# A nanobody against a peptidase C39 domain-containing protein

A tyrosine on one of the target's helices sat in the middle of this binding site, with aspartates on one side and a tryptophan on the other. The target was a peptidase C39 domain-containing protein from Desulfovibrionaceae, possibly a single domain of it, and the binder was a nanobody of 119 residues.

Target sequence: MVMERVIQENATGCGLACVAMVARVPYAEVRSLAVEHLGFDSIGPFYTDLDDLRYMLDWYGYGVLRWTPFKSYDSVSPLCVLEIERSGIYNHWVLLIKCALDRYVLDPFPDVKTERRRDWWRLRPISYANIIKL

Starting nanobody: QVQLVESGGGLVQAGGSLRLSCAASGSIPSMNVMGWYRQAPGKQRELVAAIYDTGKARYADSVKGRFTISRDNAKNTVYLQMNSLKPGDTAVYYCNLFFRRDGEPYDYWGQGTQVTVSS

Folding the sequences together gives this model.
């Protein structure tokens, strides 16, 4: 199954976009869930932590396993969210996909022009959480 | 079937405090969200606060610093401590419980409890 990149529609919405990619739903649908049920303000900010991701993905039938410090790409599951260190106050969420013949990142940040980033060695992940289908 | 029973509403002077409670009965998954919403006459229902089973909470801007949501997971009960009440807080307050079971979403509401803040 091929996973399609979703570009975040809010500056703070990278976590929402990661949920949209996994769940294969529009970004705006995930934003509505956050606002209607999880207490997010309708105009944001939409920063998400692992509890937020866990609840949103559970809504769509996906489990998010325990937050784990990042050590290597060899130790993560075939589907996970990565927390990427950025300069400034807030970190960034991206989606990592590993399969037998490929490893790529779907980055929802609009300035990233590549649909599937294969330069994953240039990222600075600090943590991850594996995603499973429930 | 899940039922929600609110209590603790009433009449209070501006600047005063009230504590709302909502007990949920029935079979409830451990992973759930409880919350409080309110509706004033002629207005749309609005979120006041939501709390995950983990204790993580979010608040509407209009109540931040004045209201505190908390929960007791052993009792499946959510509380709303309302301090520094203003006439604009006058509304019917509704308890909400939201979860997913067997691939289906469930969204339960209480009957509501009136809070009236006099000036």
């Amino acid at each position: 199954m091929v996973m399609e990149r979703v570009i975040q529609e809010n500056a703070t919405g990278c976590g929402l976009a990661c949920v949209a990619m996994v769940a294969r739903v529009p970004y705006a649908e995930v934003r509505s869930l956050a606002v209607e049920h999880l207490g997010f303000d309708s105009i944001g900010p939409f920063y998400t932590d692992l509890d937020d991701l866990r609840y949103m993905l559970d809504w769509y039938g996906y489990g998010v396993l325990r937050w784990t410090p990042f050590k290597s790409y060899d130790s993560v599951s075939p589907l996970c969210v990565l927390e990427i260190e950025r300069s400034g106050i807030y970190n960034h969420w991206v989606l990592l996909i590993k399969c037998a013949l490929d490893r790529y990142v779907l980055d929802p940040f609009p300035d990233v022009k590549t649909e599937r980033r294969r330069d994953w060695w240039r990222l600075r992940p600090i943590s991850y959480a594996n995603i499973i289908k429930l | 079937q899940v039922q929600l029973v609110e209590s603790g509403g009433g009449l209070v002077q501006a600047g005063g405090s009230l504590r709302l409670s909502c007990a949920a009965s029935g079979s409830i998954p451990s992973m759930n969200v409880m919350g409080w919403y309110r509706q004033a006459p002629g207005k749309q229902r609005e979120l006041v606060a939501a709390i995950y089973d983990t204790g993580k909470a979010r608040y509407a801007d209009s109540v931040k610093g004045r209201f505190t949501i908390s929960r007791d997971n052993a009792k499946n009960t959510v509380y709303l401590q309302m301090n520094s009440l203003k006439p604009g807080d006058t509304a019917v307050y509704y308890c909400n419980l939201f979860f997913r079971r067997d691939g289906e979403p469930y969204d339960y509401w209480g009957q509501g409890t009136q809070v009236t803040v006099s000036s």

Every structure and outcome here came from computational prediction, and none was measured at the bench. Residues are numbered sequentially along each chain, without an antibody numbering scheme.

That central tyrosine was the target's Y55, and the nanobody's CDR1 and CDR2 converged on it. CDR2 also faced the target's D49, D51 and D52 and the stretch from L38 to F40, while CDR3 lay against the target's W59. A script chose the substitutions, and each variant was compared with the working design, meaning the best one up to that point.

## CDR2 and the aspartate patch

We began with T54L. The binder's T54, in CDR2, rested against the target's D51 and formed a hydrogen bond with it. Predicted affinity decreased. The model could not place this variant with confidence, so there were no new contacts to read. Leucine has no hydroxyl to offer an aspartate, but its longer shape may also have fitted poorly, and this variant could not separate the two explanations.

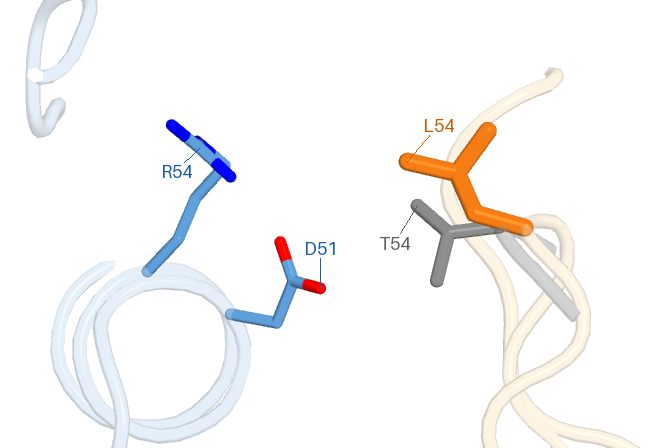
T54L near the target's D51 and R54, with the old side chain in gray, the new one in orange and target residues in blue. Dashes in these pictures mark polar contacts in a single prediction; the discussion ignores those that don't recur across predictions.

Next came Y52R, also in CDR2. The binder's Y52 lay against the target's L38, D51, D52 and Y55, and it was hydrogen-bonded to D52. The substitution was predicted to be deleterious. The arginine formed salt bridges with D51 and D52 and still touched Y55, but it no longer reached L38. Nearby, the binder's T54 lost its hydrogen bond to D51, and its R58 lost one to the backbone of L38. Matching the target's charge apparently could not make up for the missing ring and the disturbed neighbors.

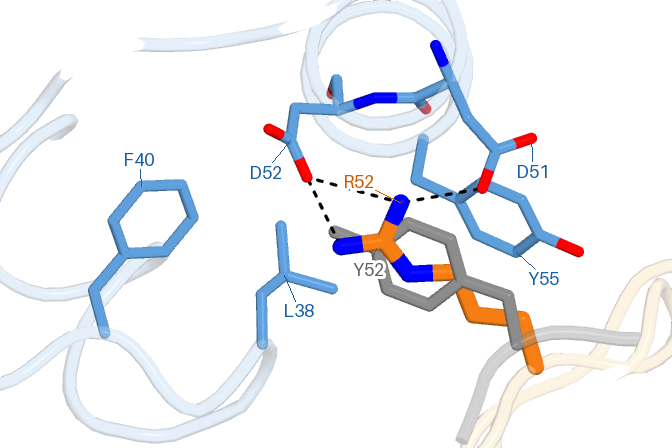
Y52R with the target's L38, F40, D51, D52 and Y55.

R58W changed a CDR2 arginine with several jobs. The binder's R58 donated a hydrogen bond to the backbone of the target's L38, leaned on G39 and F40, and formed a salt bridge with D52. The predicted effect was strongly negative, and no reliable pose emerged. Tryptophan is bulky, rigid and uncharged, so it probably could not follow the arginine's path along the loop, and it could not supply the salt bridge.

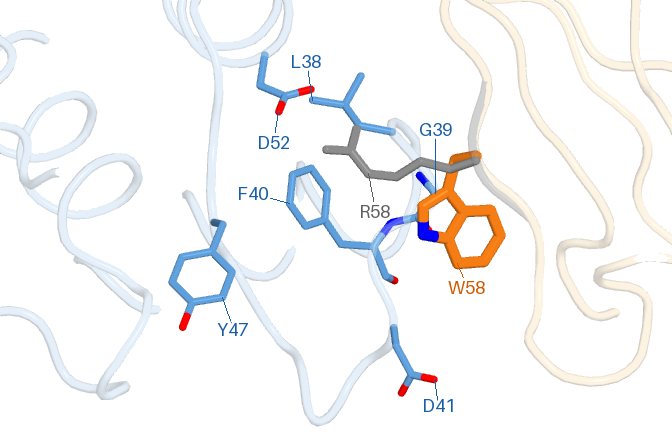
R58W, laid onto the earlier design's pose, with the target's L38, G39, F40, D41, Y47 and D52.

With K56Y we stayed in CDR2, where the binder's K56 lay along the target's D49 and made salt bridges with both D49 and D52. Predicted affinity fell sharply, and the variant's placement was uncertain. A lysine between carboxylates offsets their negative charge, which a neutral tyrosine cannot do. That loss was the likeliest explanation.

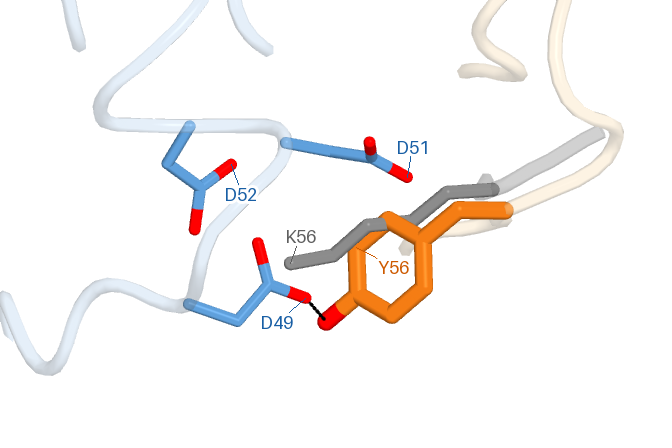
K56Y beside the target's D49, D51 and D52.

Y52L replaced the binder tyrosine that spanned the target's L38, D51, D52 and Y55. It was predicted to impair binding, and the model settled on no trustworthy arrangement. Leucine keeps some hydrophobic bulk, but it lacks both the flat ring and the hydroxyl that bonded to D52. Nonpolar character alone did not seem to be enough.

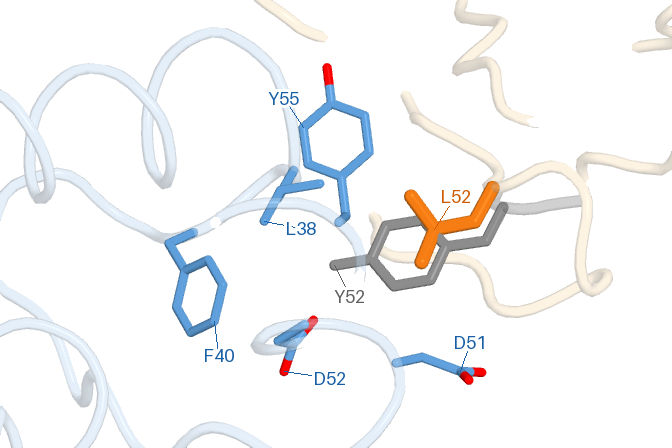
Y52L among the target's L38, F40, D51, D52 and Y55.

R58K put a lysine in place of the binder arginine that linked the target's L38, G39 and F40 to D52. This was predicted to destabilize the complex, though less than tryptophan had, and again the pose was uncertain. The comparison suggested that positive charge did part of the work. The rest may have come from arginine's broad, flat guanidinium group, which can donate hydrogen bonds in several directions.

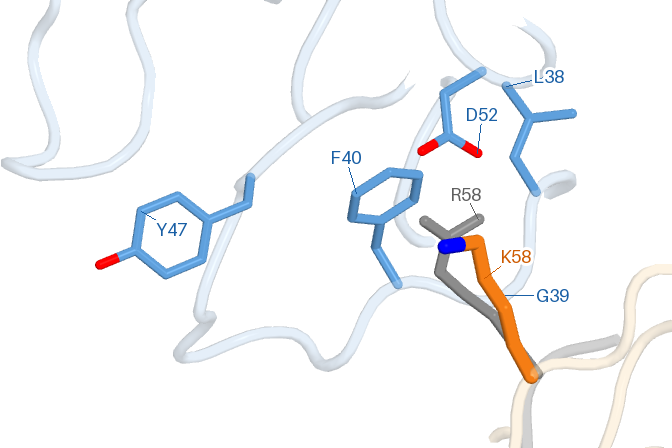
R58K with the target's L38, G39, F40, Y47 and D52.

## The tryptophan edge and the central helix

P105K took us to CDR3, where the binder's P105 rested on the target's W59. Predicted affinity increased, and this variant became the working design. The lysine also lay against W59. Meanwhile, the binder's N32 lost its backbone hydrogen bond to the target's Y55, and the binder's R100 lost its bonds to the backbone of D58 and W59. The contacts therefore did not explain the gain. A long cationic side chain can interact well with an indole ring and might suit this acidic surface, but that was only an inference.

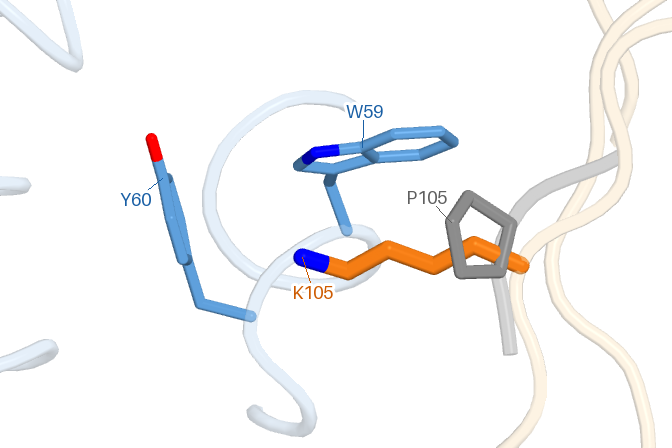
P105K next to the target's W59 and Y60.

Back in CDR2, Y52T changed the binder tyrosine that met the target's L38 and Y55 and bonded to D52. The substitution was predicted to be highly deleterious, and it yielded no dependable pose. Threonine does have a hydroxyl, but holds it close to the backbone. It probably could neither reach D52 nor fill the space the ring had occupied.

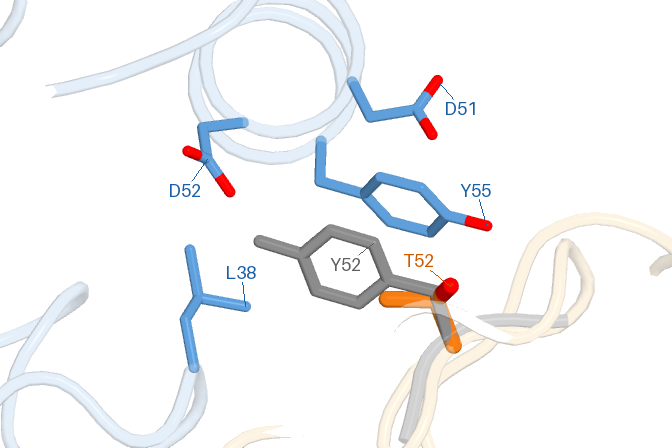
Y52T, laid onto the earlier design's pose, with the target's L38, D51, D52 and Y55.

K105V acted on the newly introduced CDR3 lysine, which lay against the target's W59. The predicted effect was negative, so the lysine stayed. Valine still touched W59, and the binder's R100 even regained its hydrogen bond to the backbone of the target's D58 and came to rest against that residue. With proline and valine both behind lysine, length or charge seemed to matter more here than simple contact with the ring.

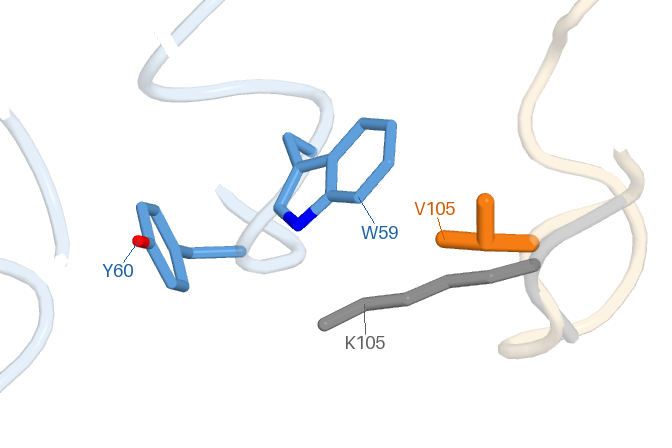
K105V next to the target's W59 and Y60.

D107N changed a CDR3 aspartate that only grazed the target's H37. It was predicted to be neutral and was not carried forward. The asparagine was just as distant from H37. Elsewhere, the binder's N32 recovered its backbone hydrogen bond to the target's Y55, and the binder's T54 settled against D51, without a net benefit. Position 107 was probably too peripheral for its charge to matter much.

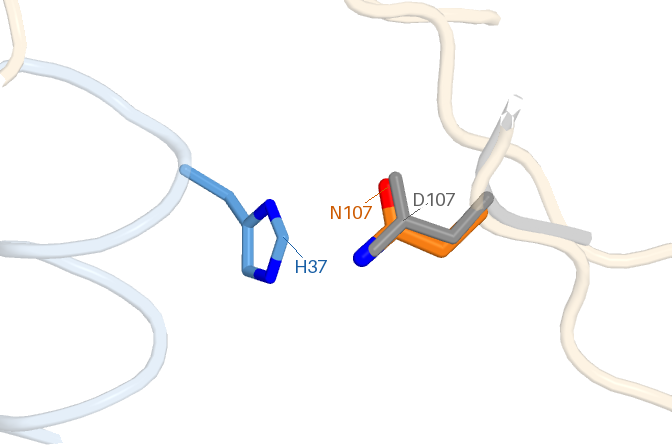
D107N near the target's H37.

Y52S put a serine where the binder's tyrosine had contacted the target's L38, D51, D52 and Y55. Binding was predicted to be severely impaired, and the model could not dock the variant convincingly. As with threonine, a hydroxyl on a short side chain seemed no replacement for one at the end of a ring.

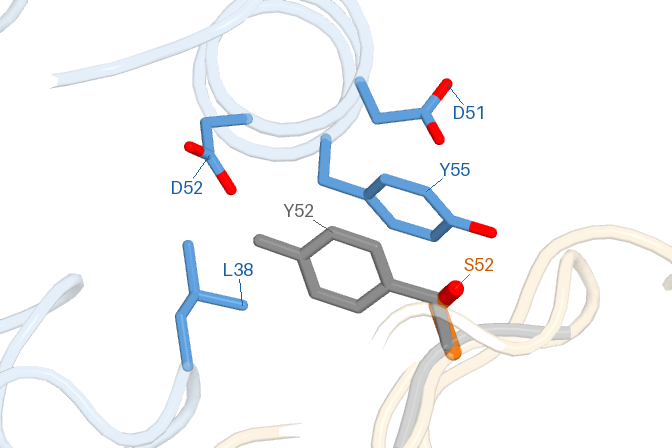
Y52S, laid onto the earlier design's pose, with the target's L38, D51, D52 and Y55.

Next door in CDR2 was D53S. The binder's D53 was hydrogen-bonded to the target's Y55 through both backbone and side chain. Its salt bridge with the target's R54, seen in the starting model, was absent from the working design. Predicted affinity increased substantially, and the serine was carried forward alongside K105. It kept the same hydrogen bonds to Y55, so no new contact accounted for the gain. Plausibly, serine did the same job without bringing a negative charge close to the target's aspartates, and at a lower cost in shedding water.

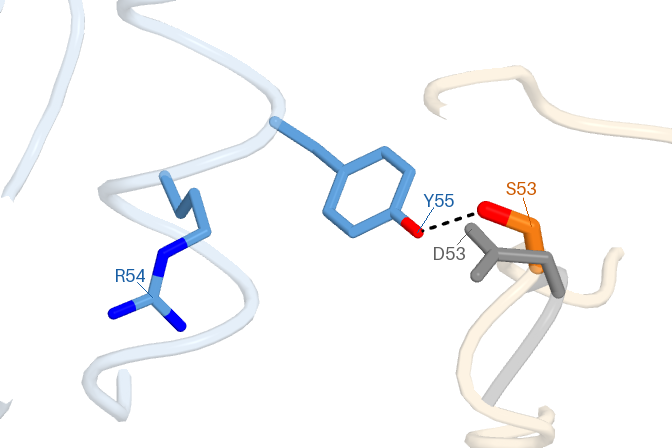
D53S with the target's R54 and Y55.

T54I followed in the same loop. By now the binder's T54 touched the target's D51 and Y55, with a side-chain hydrogen bond to D51 and a backbone one to Y55. The substitution was predicted to stabilize the complex, and it joined the working design. Isoleucine gave up the bond to D51 but kept the backbone bond and the contact with both residues.

So the hydroxyl was dispensable, at least here. Why had leucine fared differently? Isoleucine branches at the beta carbon, as threonine does, and may have preserved the local fit while adding nonpolar surface. However, leucine had been tried before P105K and D53S, so the background could also have made the difference.

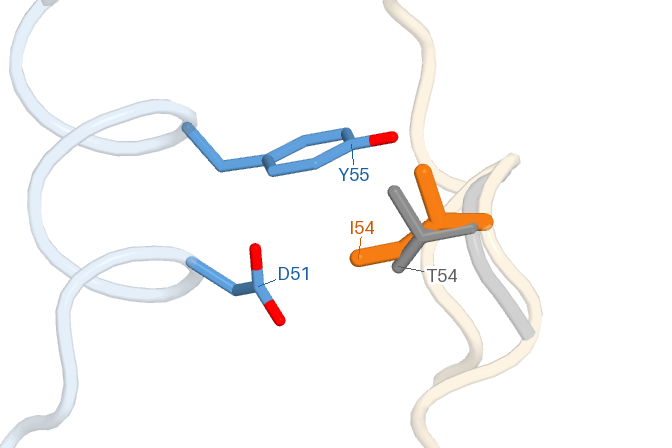
T54I against the target's D51 and Y55.

## Around W59 and L38

Y106F removed the hydroxyl from a CDR3 tyrosine that made only glancing contact with the target's W59. Predicted affinity was essentially unchanged, and the working design kept its tyrosine. Phenylalanine likewise barely reached W59, which suggested that the hydroxyl contributed little to the interface.

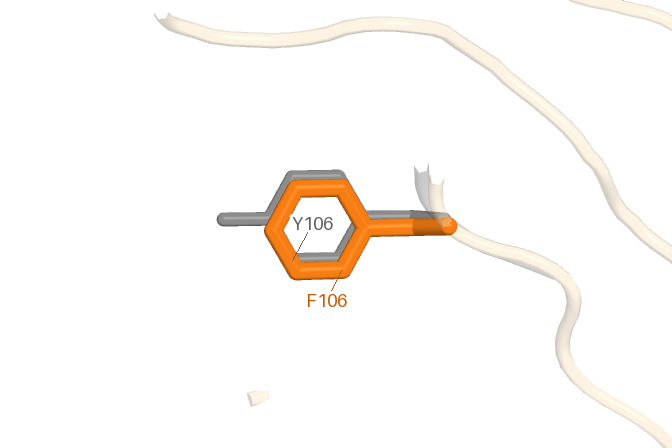
Y106F, with no target residue close enough to be drawn.

R100K changed the CDR3 arginine that now lay across the target's W59 and G61. This was predicted to destabilize the complex greatly. The lysine stayed on W59 but no longer touched G61, and the binder's A50, R58 and F98 all lost contact with the target's L38. Since the charge was unchanged, arginine's reach and flat end group were the likely difference. They may have helped seat the whole nanobody, which would explain the losses at a distance.

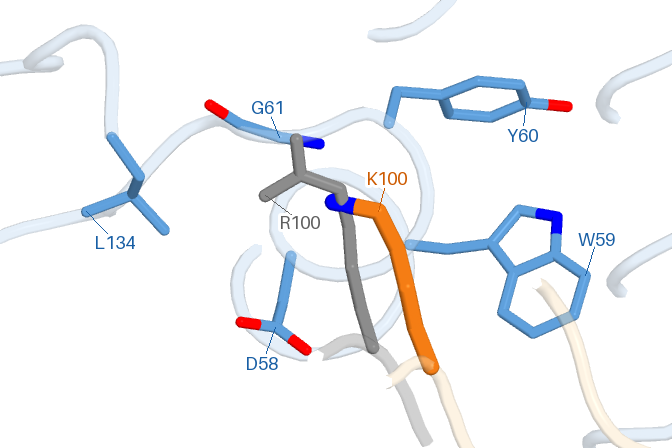
R100K with the target's D58, W59, Y60, G61 and L134.

A50Y placed an aromatic ring at the start of CDR2, where the binder's A50 sat against the target's L38. The predicted effect was large and negative, and no credible pose was found. If a methyl group already reached L38, there was probably no room for a tyrosine.

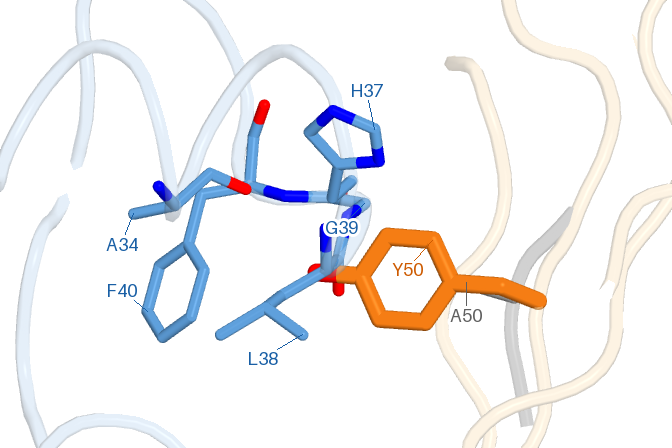
A50Y, laid onto the earlier design's pose, with the target's A34, H37, L38, G39 and F40.

Y52R then came up again, this time in a binder carrying S53, I54 and K105. The binder's Y52 still contacted the target's L38, D51, D52 and Y55 and bonded to D52. Predicted affinity dropped steeply, and unlike the earlier arginine variant, this one could not be positioned reliably. The position seemed to need its tyrosine in either background.

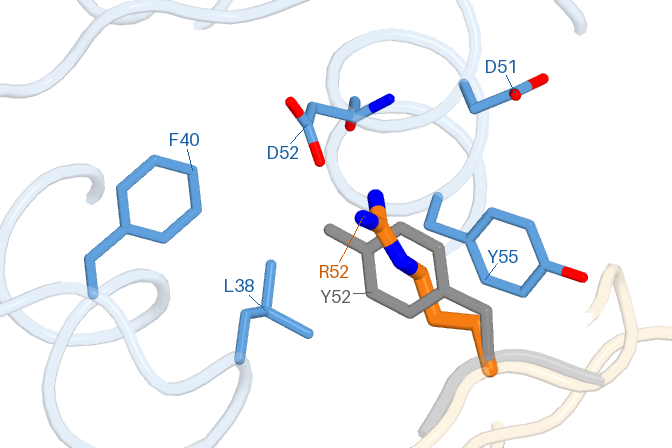
Y52R, laid onto the earlier design's pose, with the target's L38, F40, D51, D52 and Y55.

## The interface as a whole

The best design was D53S+T54I+P105K. Its predicted affinity was far higher than that of the starting nanobody, and its interface was modelled with confidence.

Final nanobody: QVQLVESGGGLVQAGGSLRLSCAASGSIPSMNVMGWYRQAPGKQRELVAAIYSIGKARYADSVKGRFTISRDNAKNTVYLQMNSLKPGDTAVYYCNLFFRRDGEKYDYWGQGTQVTVSS

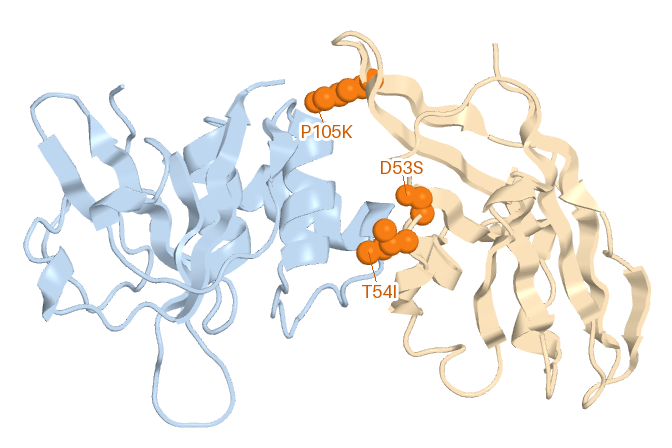
The final complex, with the target in pale blue, the binder in pale orange and the side chains that differ from the start as orange spheres.

So what did this target want from a binder? At the center, the predictions favored a tyrosine at binder position 52, spanning the target's L38 and Y55 and bonding to D52. Around it they favored lysine at 56 and arginine at 58 to meet the target's aspartates, a small neutral serine at 53 to bond with Y55, and isoleucine at 54 when that serine and K105 were present. At the target's W59, they favored arginine at binder position 100 and lysine at 105.

The binder's M31, V33 and F98, along with framework residues Y37 and L47, also contributed contacts but were never varied. Binder positions 106 and 107 tolerated the conservative substitutions tried.

The predictions argued against a large side chain at binder position 50, against aromatic rings at 56 or 58, and against shorter or cationic replacements at 52. They also argued against treating lysine as equivalent to arginine at 58 or 100. On this acidic surface, positive charge was favored only where the side chain's shape also appeared to fit.